The nanobody covered a surface of small ribosomal subunit protein bS16, from Bacteria candidate phyla, made mostly of strands and their adjoining loops, with a helix at its edge. The surface mixed isoleucines with basic and acidic side chains. All complexes described here were modeled, and the binding outcomes were predicted from them rather than measured.

Target sequence: MVNIHLKRIGKSKSPNYRIVVADTRFPRDGRFVDAIGSYDPRGLNITIIDVAKYDAWVKKGARPTPRVANILNDYRNNKLTGRVVKKDETIA

Starting nanobody: QVQLVESGGGLVQPGGRLRLSCAASGFTLSGAIVQWYRQSPGTERELVAAILVSSGTSDYGDSVKGRFTISRDNAKTTVYLEMNSLKPEDTATYYCSADTGSGQYWGRGTQVTVSS

Predicted starting complex, target first:
């Protein structure tokens, strides 16, 4: 079974999170099956998320944490603060 | 040997351009998230650009948006940061990092100096 969760990266002054896919059977090994995105909870810096990859993993049975699920929902609806608030005109 | 190596830094006049490279040696960046950071003395490290190597999806910090472009090669072993319309405030050491399923890797940095 794999889950999708946030992994903290960097110093406490400038926190950055990875959204990662990991095997729940071996969390101690730090084994990550895939990386889906980067997330800034302050909304002051870059947030970039591979929504298609996330959806593919969920279809294969990966379980996102509630926080990751909320982040993905807000991201695809342009509701995250900061850099990720965009109109769909660039996607067309 | 597994490493990331930045190159392409240098001295350039305001309004100039540079192209930085972040080359993976001993591995590919396929499936990785690659990020460019910069840091000036006495400041916190600033994330300026990021790319999802698999799809090419990218984003930029407000201070560089419209001036910098992040991209990758077809073999997915090198990521580039093309910097246009450079300003003195872009002067910094630029670092790349790669987040992979097996770990996080950092380059040693390359210096960019924008000065008349």
């Amino acid at each position: 079974m794999v889950n999708i969760h946030l992994k903290r990266i960097g110093k406490s002054k400038s926190p950055n999170y990875r959204i990662v896919v990991a095997d729940t059977r071996f969390p101690r090994d730090g084994r990550f099956v895939d990386a889906i995105g980067s997330y800034d909870p302050r909304g002051l810096n870059i947030t970039i998320i591979d929504v298609a990859k996330y959806d593919a993993w969920v279809k294969k049975g990966a379980r996102p944490t509630p926080r990751v699920a909320n982040i993905l929902n807000d991201y695809r609806n342009n509701k995250l603060t900061g850099r990720v608030v965009k109109k769909d005109e660039t996607i067309a | 040997q597994v490493q990331l190596v930045e190159s392409g830094g240098g001295l350039v006049q305001p309004g100039g351009r540079l192209r930085l490279s972040c080359a993976a040696s001993g591995f590919t960046l396929s499936g990785a998230i690659v990020q460019w950071y910069r840091q000036s003395p006495g400041t916190e490290r600033e994330l300026v650009a990021a790319i999802l190597v698999s799809s090419g999806t990218s984003d930029y910090g407000d201070s560089v948006k419209g001036r910098f472009t992040i991209s990758r090669d077809n073999a997915k072993t090198t990521v580039y940061l093309e910097m246009n319309s450079l300003k003195p405030e872009d002067t910094a050491t630029y670092y790349c990092s790669a987040d992979t399923g097996s770990g996080q890797y950092w380059g040693r940095g390359t210096q960019v100096t924008v000065s008349s």

At the start, the binder's Leu47, Leu52 and Asp59 lay against the target stretch from Ile46 to Asp50. In CDR1, Ile33 rested on target Ala35 and Gly37, and Gln35 hydrogen-bonded to target Ser38. In CDR3, Asp99 formed a salt bridge with target Arg18, while framework Asp62 paired with target Arg83. Numbering is sequential along each chain, not by an antibody scheme.

Step 1, A50W/S58V, was predicted to weaken binding relative to the start. In CDR2, Ala50 had lightly touched target Ile46 and Ile48, and Ser58 had grazed the latter. The variant could not be placed reliably. Tryptophan may have been too large for the space, although its effect was not separated from the valine's.

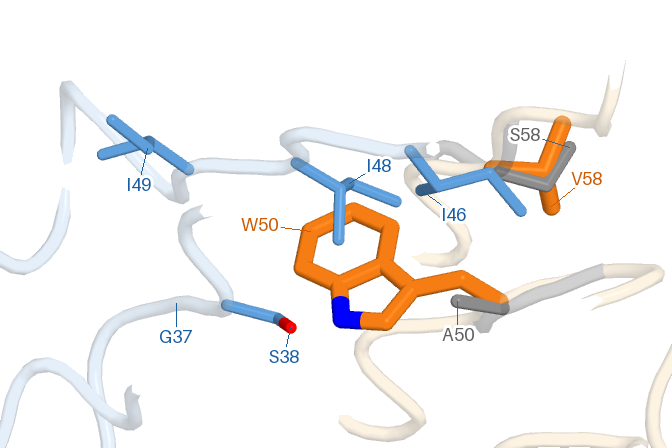
A50W/S58V laid onto the earlier pose near target Ile46 and Ile48, with old side chains gray, new ones orange and target residues blue. Here and below, any dashes link polar atoms that lie close in one sampled model; only those that persist from model to model count as bonds in the text.

Step 2, L52W/D59Q/G101I, scored below the start. In CDR2, Leu52 had packed against target Ile48, Ile49 and Asp50, and Asp59 against target Ile46 and Ile48. Gly101 in CDR3 had shared a backbone hydrogen bond with target Phe32. No dependable pose emerged, perhaps because of the added bulk in either loop.

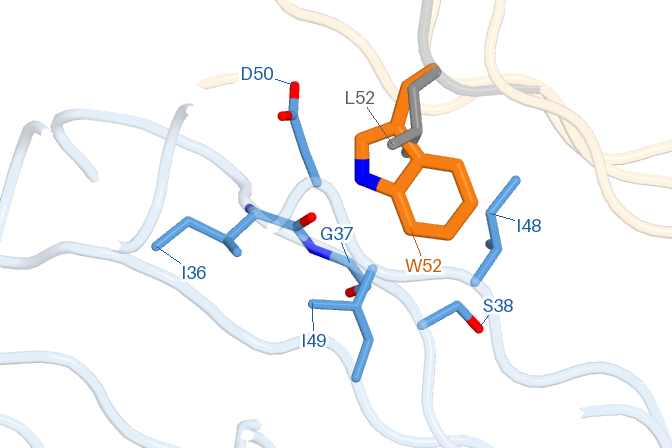
L52W overlaid on the earlier pose beside target Ile48, Ile49 and Asp50.

With L52S/T57L/G101N in step 3, predicted affinity decreased. Serine removed most of the nonpolar side chain at binder position 52, while Thr57 in CDR2 had only brushed target Ile48, and asparagine added a side chain near target Phe32. Lost leucine packing was a plausible cause, but the new contacts were uncertain.

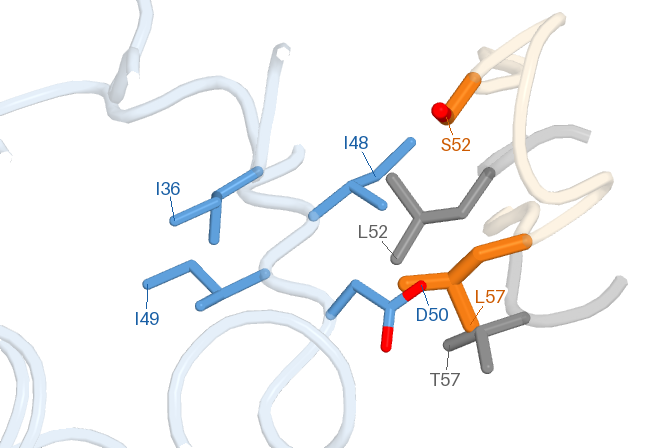
L52S/T57L with target Ile36, Ile48, Ile49 and Asp50.

The G31M/I33T/D59E variant of step 4 was predicted to bind worse than the start. Gly31 in CDR1 had made glancing contact with target Asp34, Ala35 and Lys53. Threonine made the side chain over target Ala35 and Gly37 more polar, and glutamate lengthened the acid beside target Ile46 and Ile48. Without a settled pose, none could be singled out.

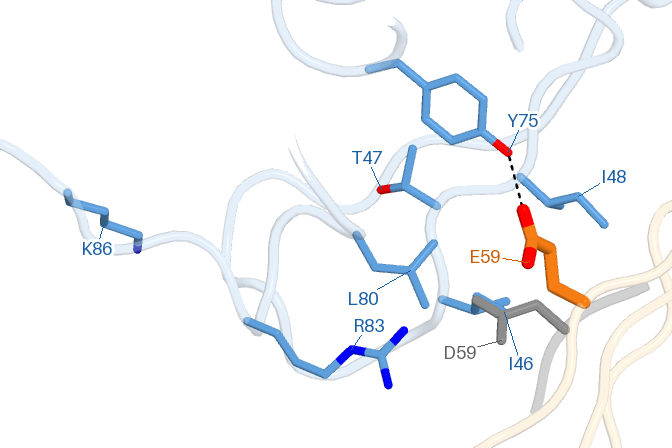
D59E near target Ile46, Ile48 and Arg83.

Step 5, G31N, was predicted to strengthen binding and became the running best. Binder Asn31 touched target Asp34 and Ala35 only lightly and no longer reached target Lys53, so its own contacts did not explain the gain. Elsewhere, binder Ile33 shifted from target Gly37 to Ser38, and binder Leu52 picked up Gly37. This suggested a small reseating of the loops.

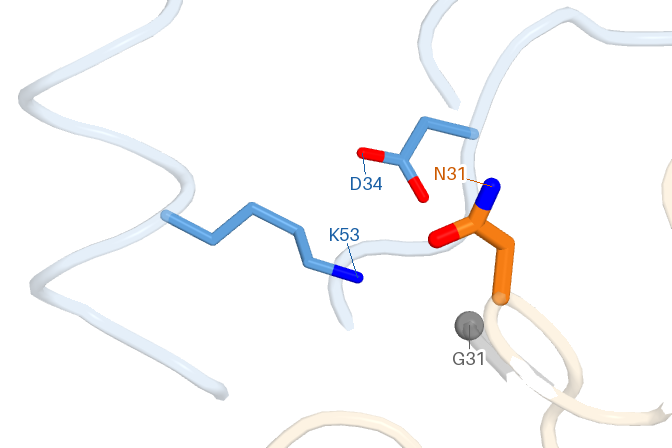
G31N with target Asp34 and Lys53.

Step 6, T57G/D99N/G101D, was predicted to be severely damaging. In the running best, Asp99 formed salt bridges with target Lys7 and Arg18 and leaned on target Phe32. Asparagine kept a similar shape without the charge, and an aspartate at binder position 101 apparently did not compensate. Glycine also removed a side chain that had skimmed target Ile48 and Ile49. The complex was left poorly defined.

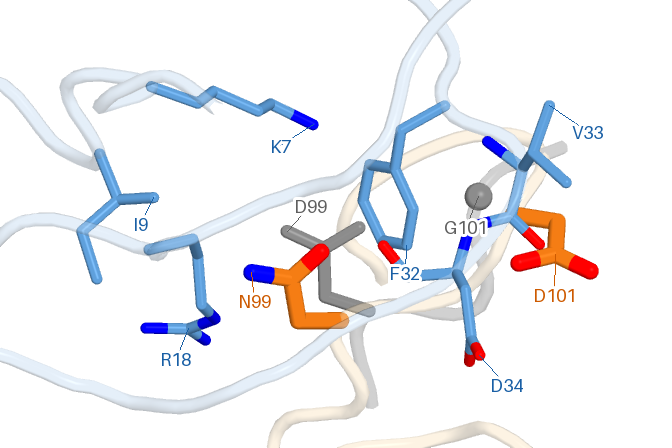
D99N/G101D superimposed on the earlier pose near target Lys7, Arg18 and Phe32.

In step 7, S55R/G101M scored below the running best. Ser55 in CDR2 had hydrogen-bonded to target Asp50. Arginine could in principle pair with that acid, but no trustworthy pose supported this. It may have been too long, or methionine may have crowded CDR3 beside target Phe32.

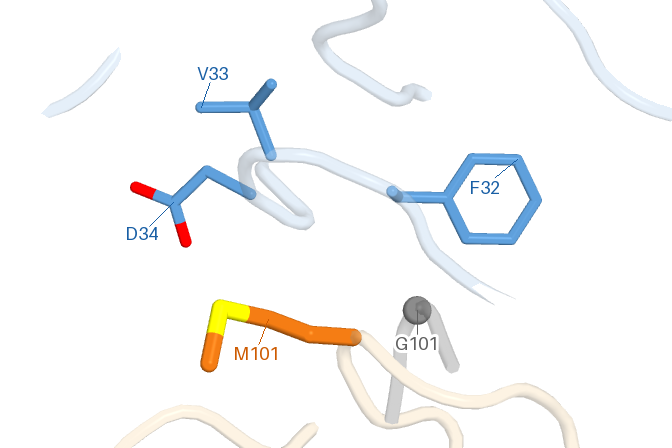
G101M beside target Phe32, Val33 and Asp34.

Step 8 made A50W/L52S/D99W, and predicted affinity decreased sharply. Binder Leu52 had covered target Ile36, Gly37, Ile48 and Asp50. The mutations shrank it, enlarged its neighbor facing target Ile46, and removed the acid serving target Lys7 and Arg18. The binder found no clear placement, plausibly because nonpolar packing and charge pairing were disturbed together.

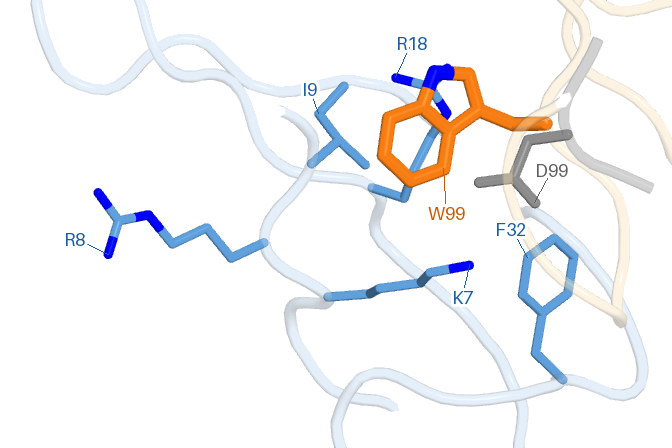
D99W laid onto the earlier pose among target Lys7, Ile9, Arg18 and Phe32.

Q35R/A50L/S97D, in step 9, was predicted to bind far worse. Binder Gln35 had hydrogen-bonded to target Arg18 and Ser38, and Ser97 in CDR3 had just reached the same arginine. The new geometry was unresolved. An arginine at binder position 35 may have repelled target Arg18 despite the added aspartate, and leucine may have crowded target Ile46 and Ile48.

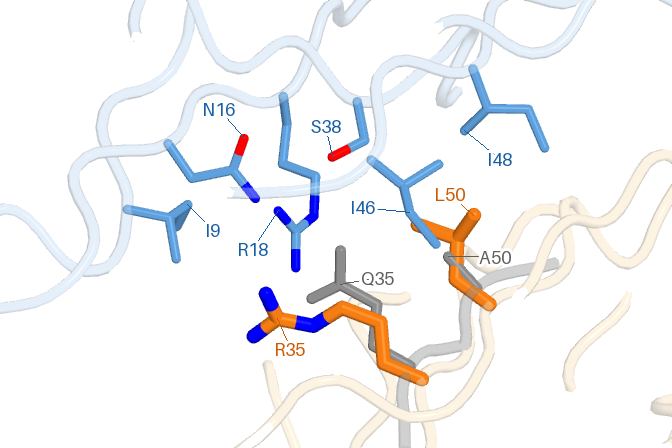
Q35R/A50L with target Arg18, Ser38, Ile46 and Ile48.

Step 10, L52R/T57N, was predicted to weaken binding greatly. Both binder positions had faced target Ile48, the leucine closely and the threonine loosely. No convincing complex formed in the model. Burying a charge against nonpolar surface is costly, and here that cost may have outweighed any attraction to target Asp50.

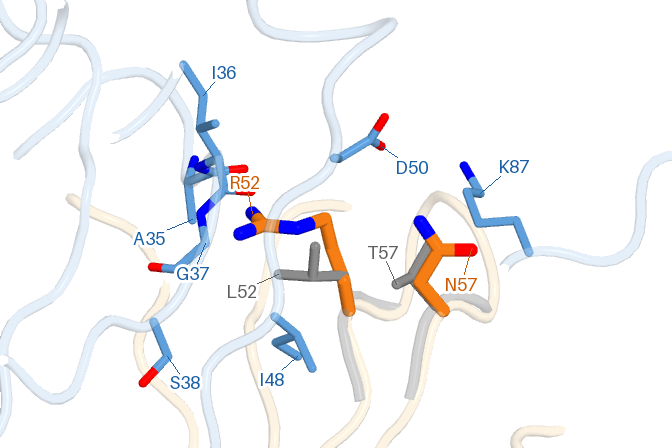
L52R/T57N overlaid on the earlier pose near target Ile36, Ile48 and Asp50.

In step 11, N31S/T57V scored below the running best. Binder Val57 packed against target Ile48 more fully than threonine had, but binder Ser31 kept no steady contact, and the shifts of binder Ile33 and Leu52 seen in step 5 were reversed. Losing the asparagine may therefore have cost more than the valine contributed.

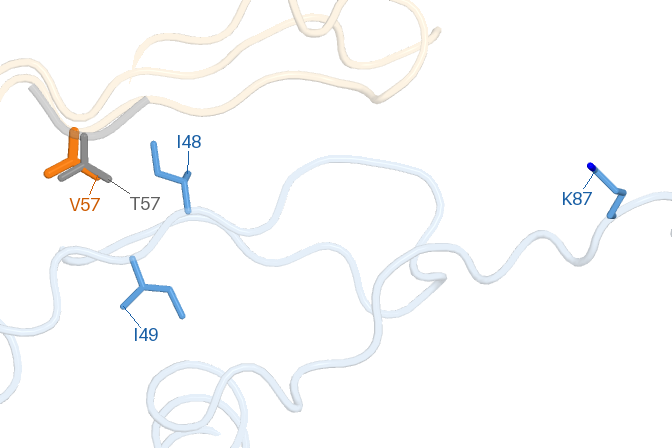
T57V with target Ile48, Ile49 and Lys87.

Step 12, D99S, was predicted to be damaging. Serine could not supply the salt bridges to target Lys7 and Arg18, and the pose became uncertain. As a lone mutation, it isolated the value of binder Asp99, most likely as a negative charge facing those basic side chains.

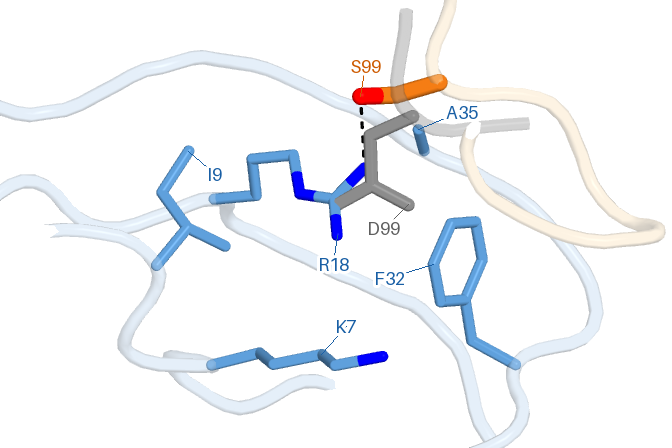
D99S with target Lys7, Arg18 and Phe32.

After D99Y/G101D in step 13, predicted affinity decreased. Tyrosine replaced the binder's carboxylate beside target Lys7 and Arg18 with a neutral ring, and the variant had no reliable docking. As in step 6, an acid farther along CDR3 seemed a poor substitute for one at position 99.

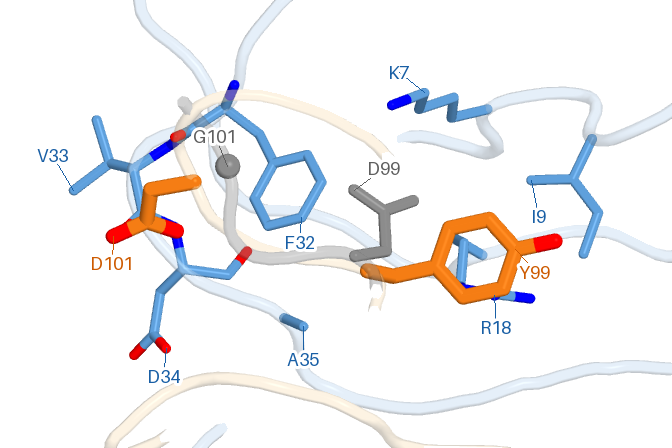
D99Y/G101D set onto the earlier pose near target Lys7, Arg18, Phe32 and Asp34.

Step 14, G101F, was predicted to weaken binding. Binder Gly101 had met target Phe32 backbone to backbone, and no credible pose showed the new ring stacking there. The likeliest reading was that this close approach left little room for a large side chain.

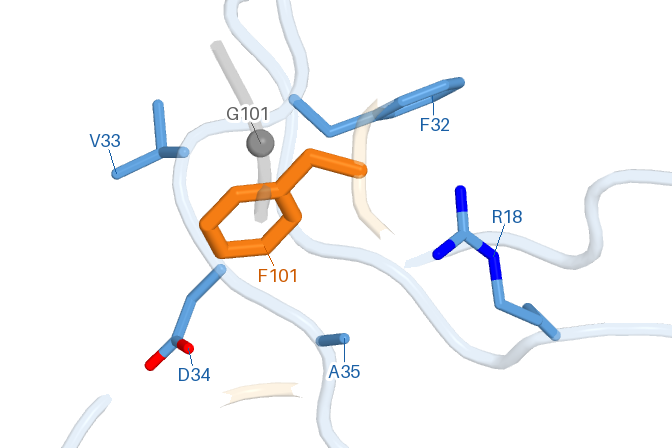
G101F beside target Phe32, Val33 and Asp34.

L52Y, in step 15, scored far below the running best. Binder Leu52 had fitted against target Ile36, Gly37, Ile48 and Asp50, whereas the tyrosine variant could not be positioned with confidence. Alongside the tryptophan, serine and arginine variants, this lone mutation suggested a site suited to a medium-sized aliphatic side chain.

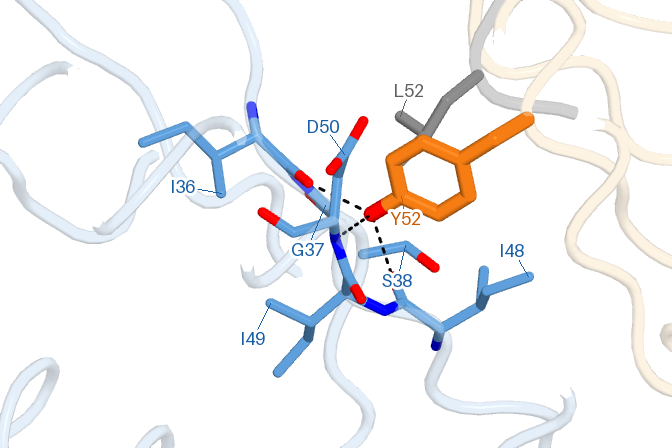
L52Y among target Ile36, Gly37, Ile48 and Asp50.

Step 16, I51A/S55E/S58N, was predicted to bind much worse. In CDR2, Ile51 and Ser58 had only grazed target Ile48, while Ser55 had hydrogen-bonded to target Asp50. Glutamate may have repelled that aspartate, and trimming the isoleucine may have loosened the loop. The modeled complex was too uncertain to tell.

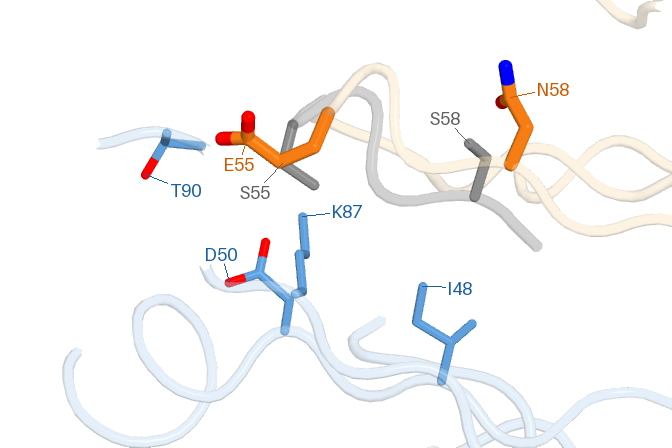
S55E/S58N with target Ile48, Asp50 and Lys87.

Step 17, I33V/Q104E, was predicted to be advantageous, and both mutations joined G31N in the running best. Binder Ile33 had by then packed against target Arg18, Ser38 and Ile48, of which valine kept only Arg18. Binder Ala50 settled onto target Ile46, while binder Gln35 lost its hydrogen bond to target Ser38. Position 104 in CDR3 had no steady contact before or after. The contacts did not readily explain the gain, though closer seating or longer-range attraction to the target's basic residues was possible.

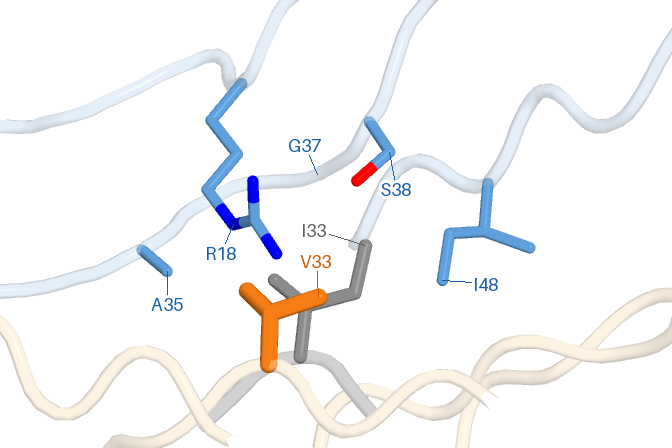
I33V with target Arg18, Ser38 and Ile48.

With A32G/T57I/G101S in step 18, predicted affinity increased, and all were carried forward. Binder Ile57 packed against target Ile48 and Asp50, which threonine had merely brushed, and Gly32 in CDR1 came into light contact with target Ala35. Binder Asn31 gained packing on target Asp34, as did binder Leu52 on target Ile49. Binder Ser101 stayed loosely against target Phe32 and Val33 but lost the backbone hydrogen bond, so that bond was dispensable in this combination. Fuller packing probably helped, though no mutation could be credited alone.

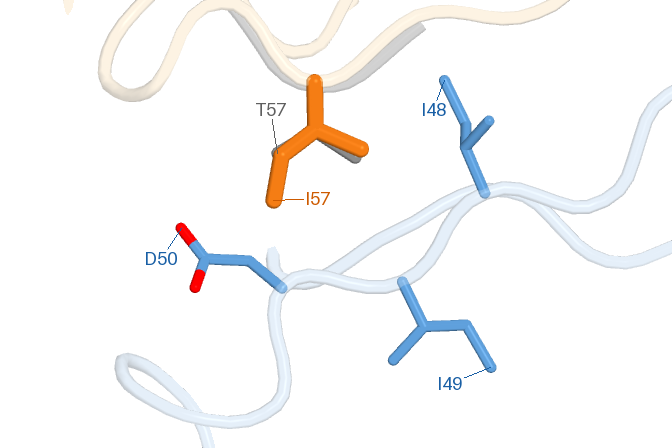
T57I with target Ile48, Ile49 and Asp50.

Step 19, V33D, was predicted to be highly damaging. Binder Val33 had packed against target Arg18, and although aspartate offered an opposite charge, the variant had no well-defined pose. This position probably needed nonpolar contact, with a carboxylate paying too much to shed its water.

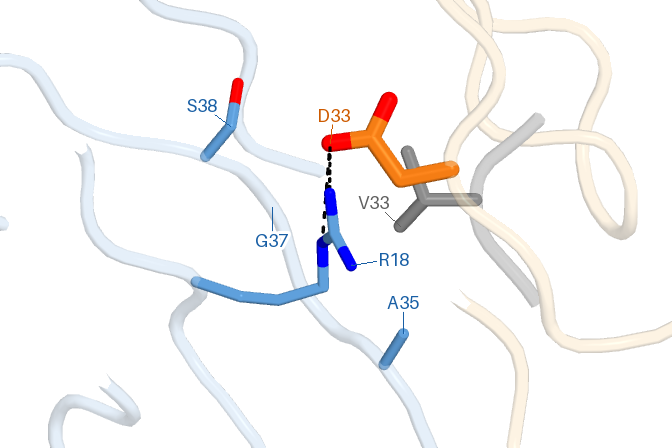
V33D with target Arg18, Ala35, Gly37 and Ser38.

The best design overall was that of step 18, carrying G31N/A32G/I33V/T57I/G101S/Q104E. It was predicted to bind far better than the start, with moderate confidence in its modeled interface.

Final nanobody: QVQLVESGGGLVQPGGRLRLSCAASGFTLSNGVVQWYRQSPGTERELVAAILVSSGISDYGDSVKGRFTISRDNAKTTVYLEMNSLKPEDTATYYCSADTSSGEYWGRGTQVTVSS

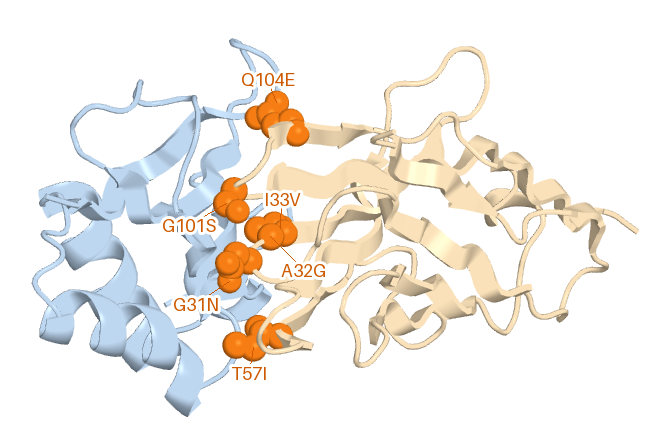
The whole final complex, with the target pale blue, the binder pale orange and side chains that differ from the start as orange spheres.

The predictions favored a binder that met the target's isoleucines with aliphatic side chains and its Lys7 and Arg18 with well-placed acids. Binder Leu52 and Asp99 had the clearest support, since replacing either alone lowered predicted affinity. In the final model, binder Leu47, Ala50 and Ile57 extended the packing over target Ile46 and Ile48, and binder Glu104 formed a salt bridge with target Lys7. Neutral polar binder residues completed the interface: Asn31 lay on target Asp34 and bonded through its backbone to target Ala35, while Gln35, Ser54 and Ser55 hydrogen-bonded to target Arg18, Lys53 and Asp50, respectively.

On the binder, the predictions disfavored tyrosine at 52, loss of the acid at 99, aspartate in place of the compact nonpolar Val33, and a bulky ring at 101, where glycine or serine was accommodated. Less firmly, because the mutations came in groups, they also argued against tryptophan, serine or arginine at 52, larger side chains at 50, arginine at 35 and either charge at 55.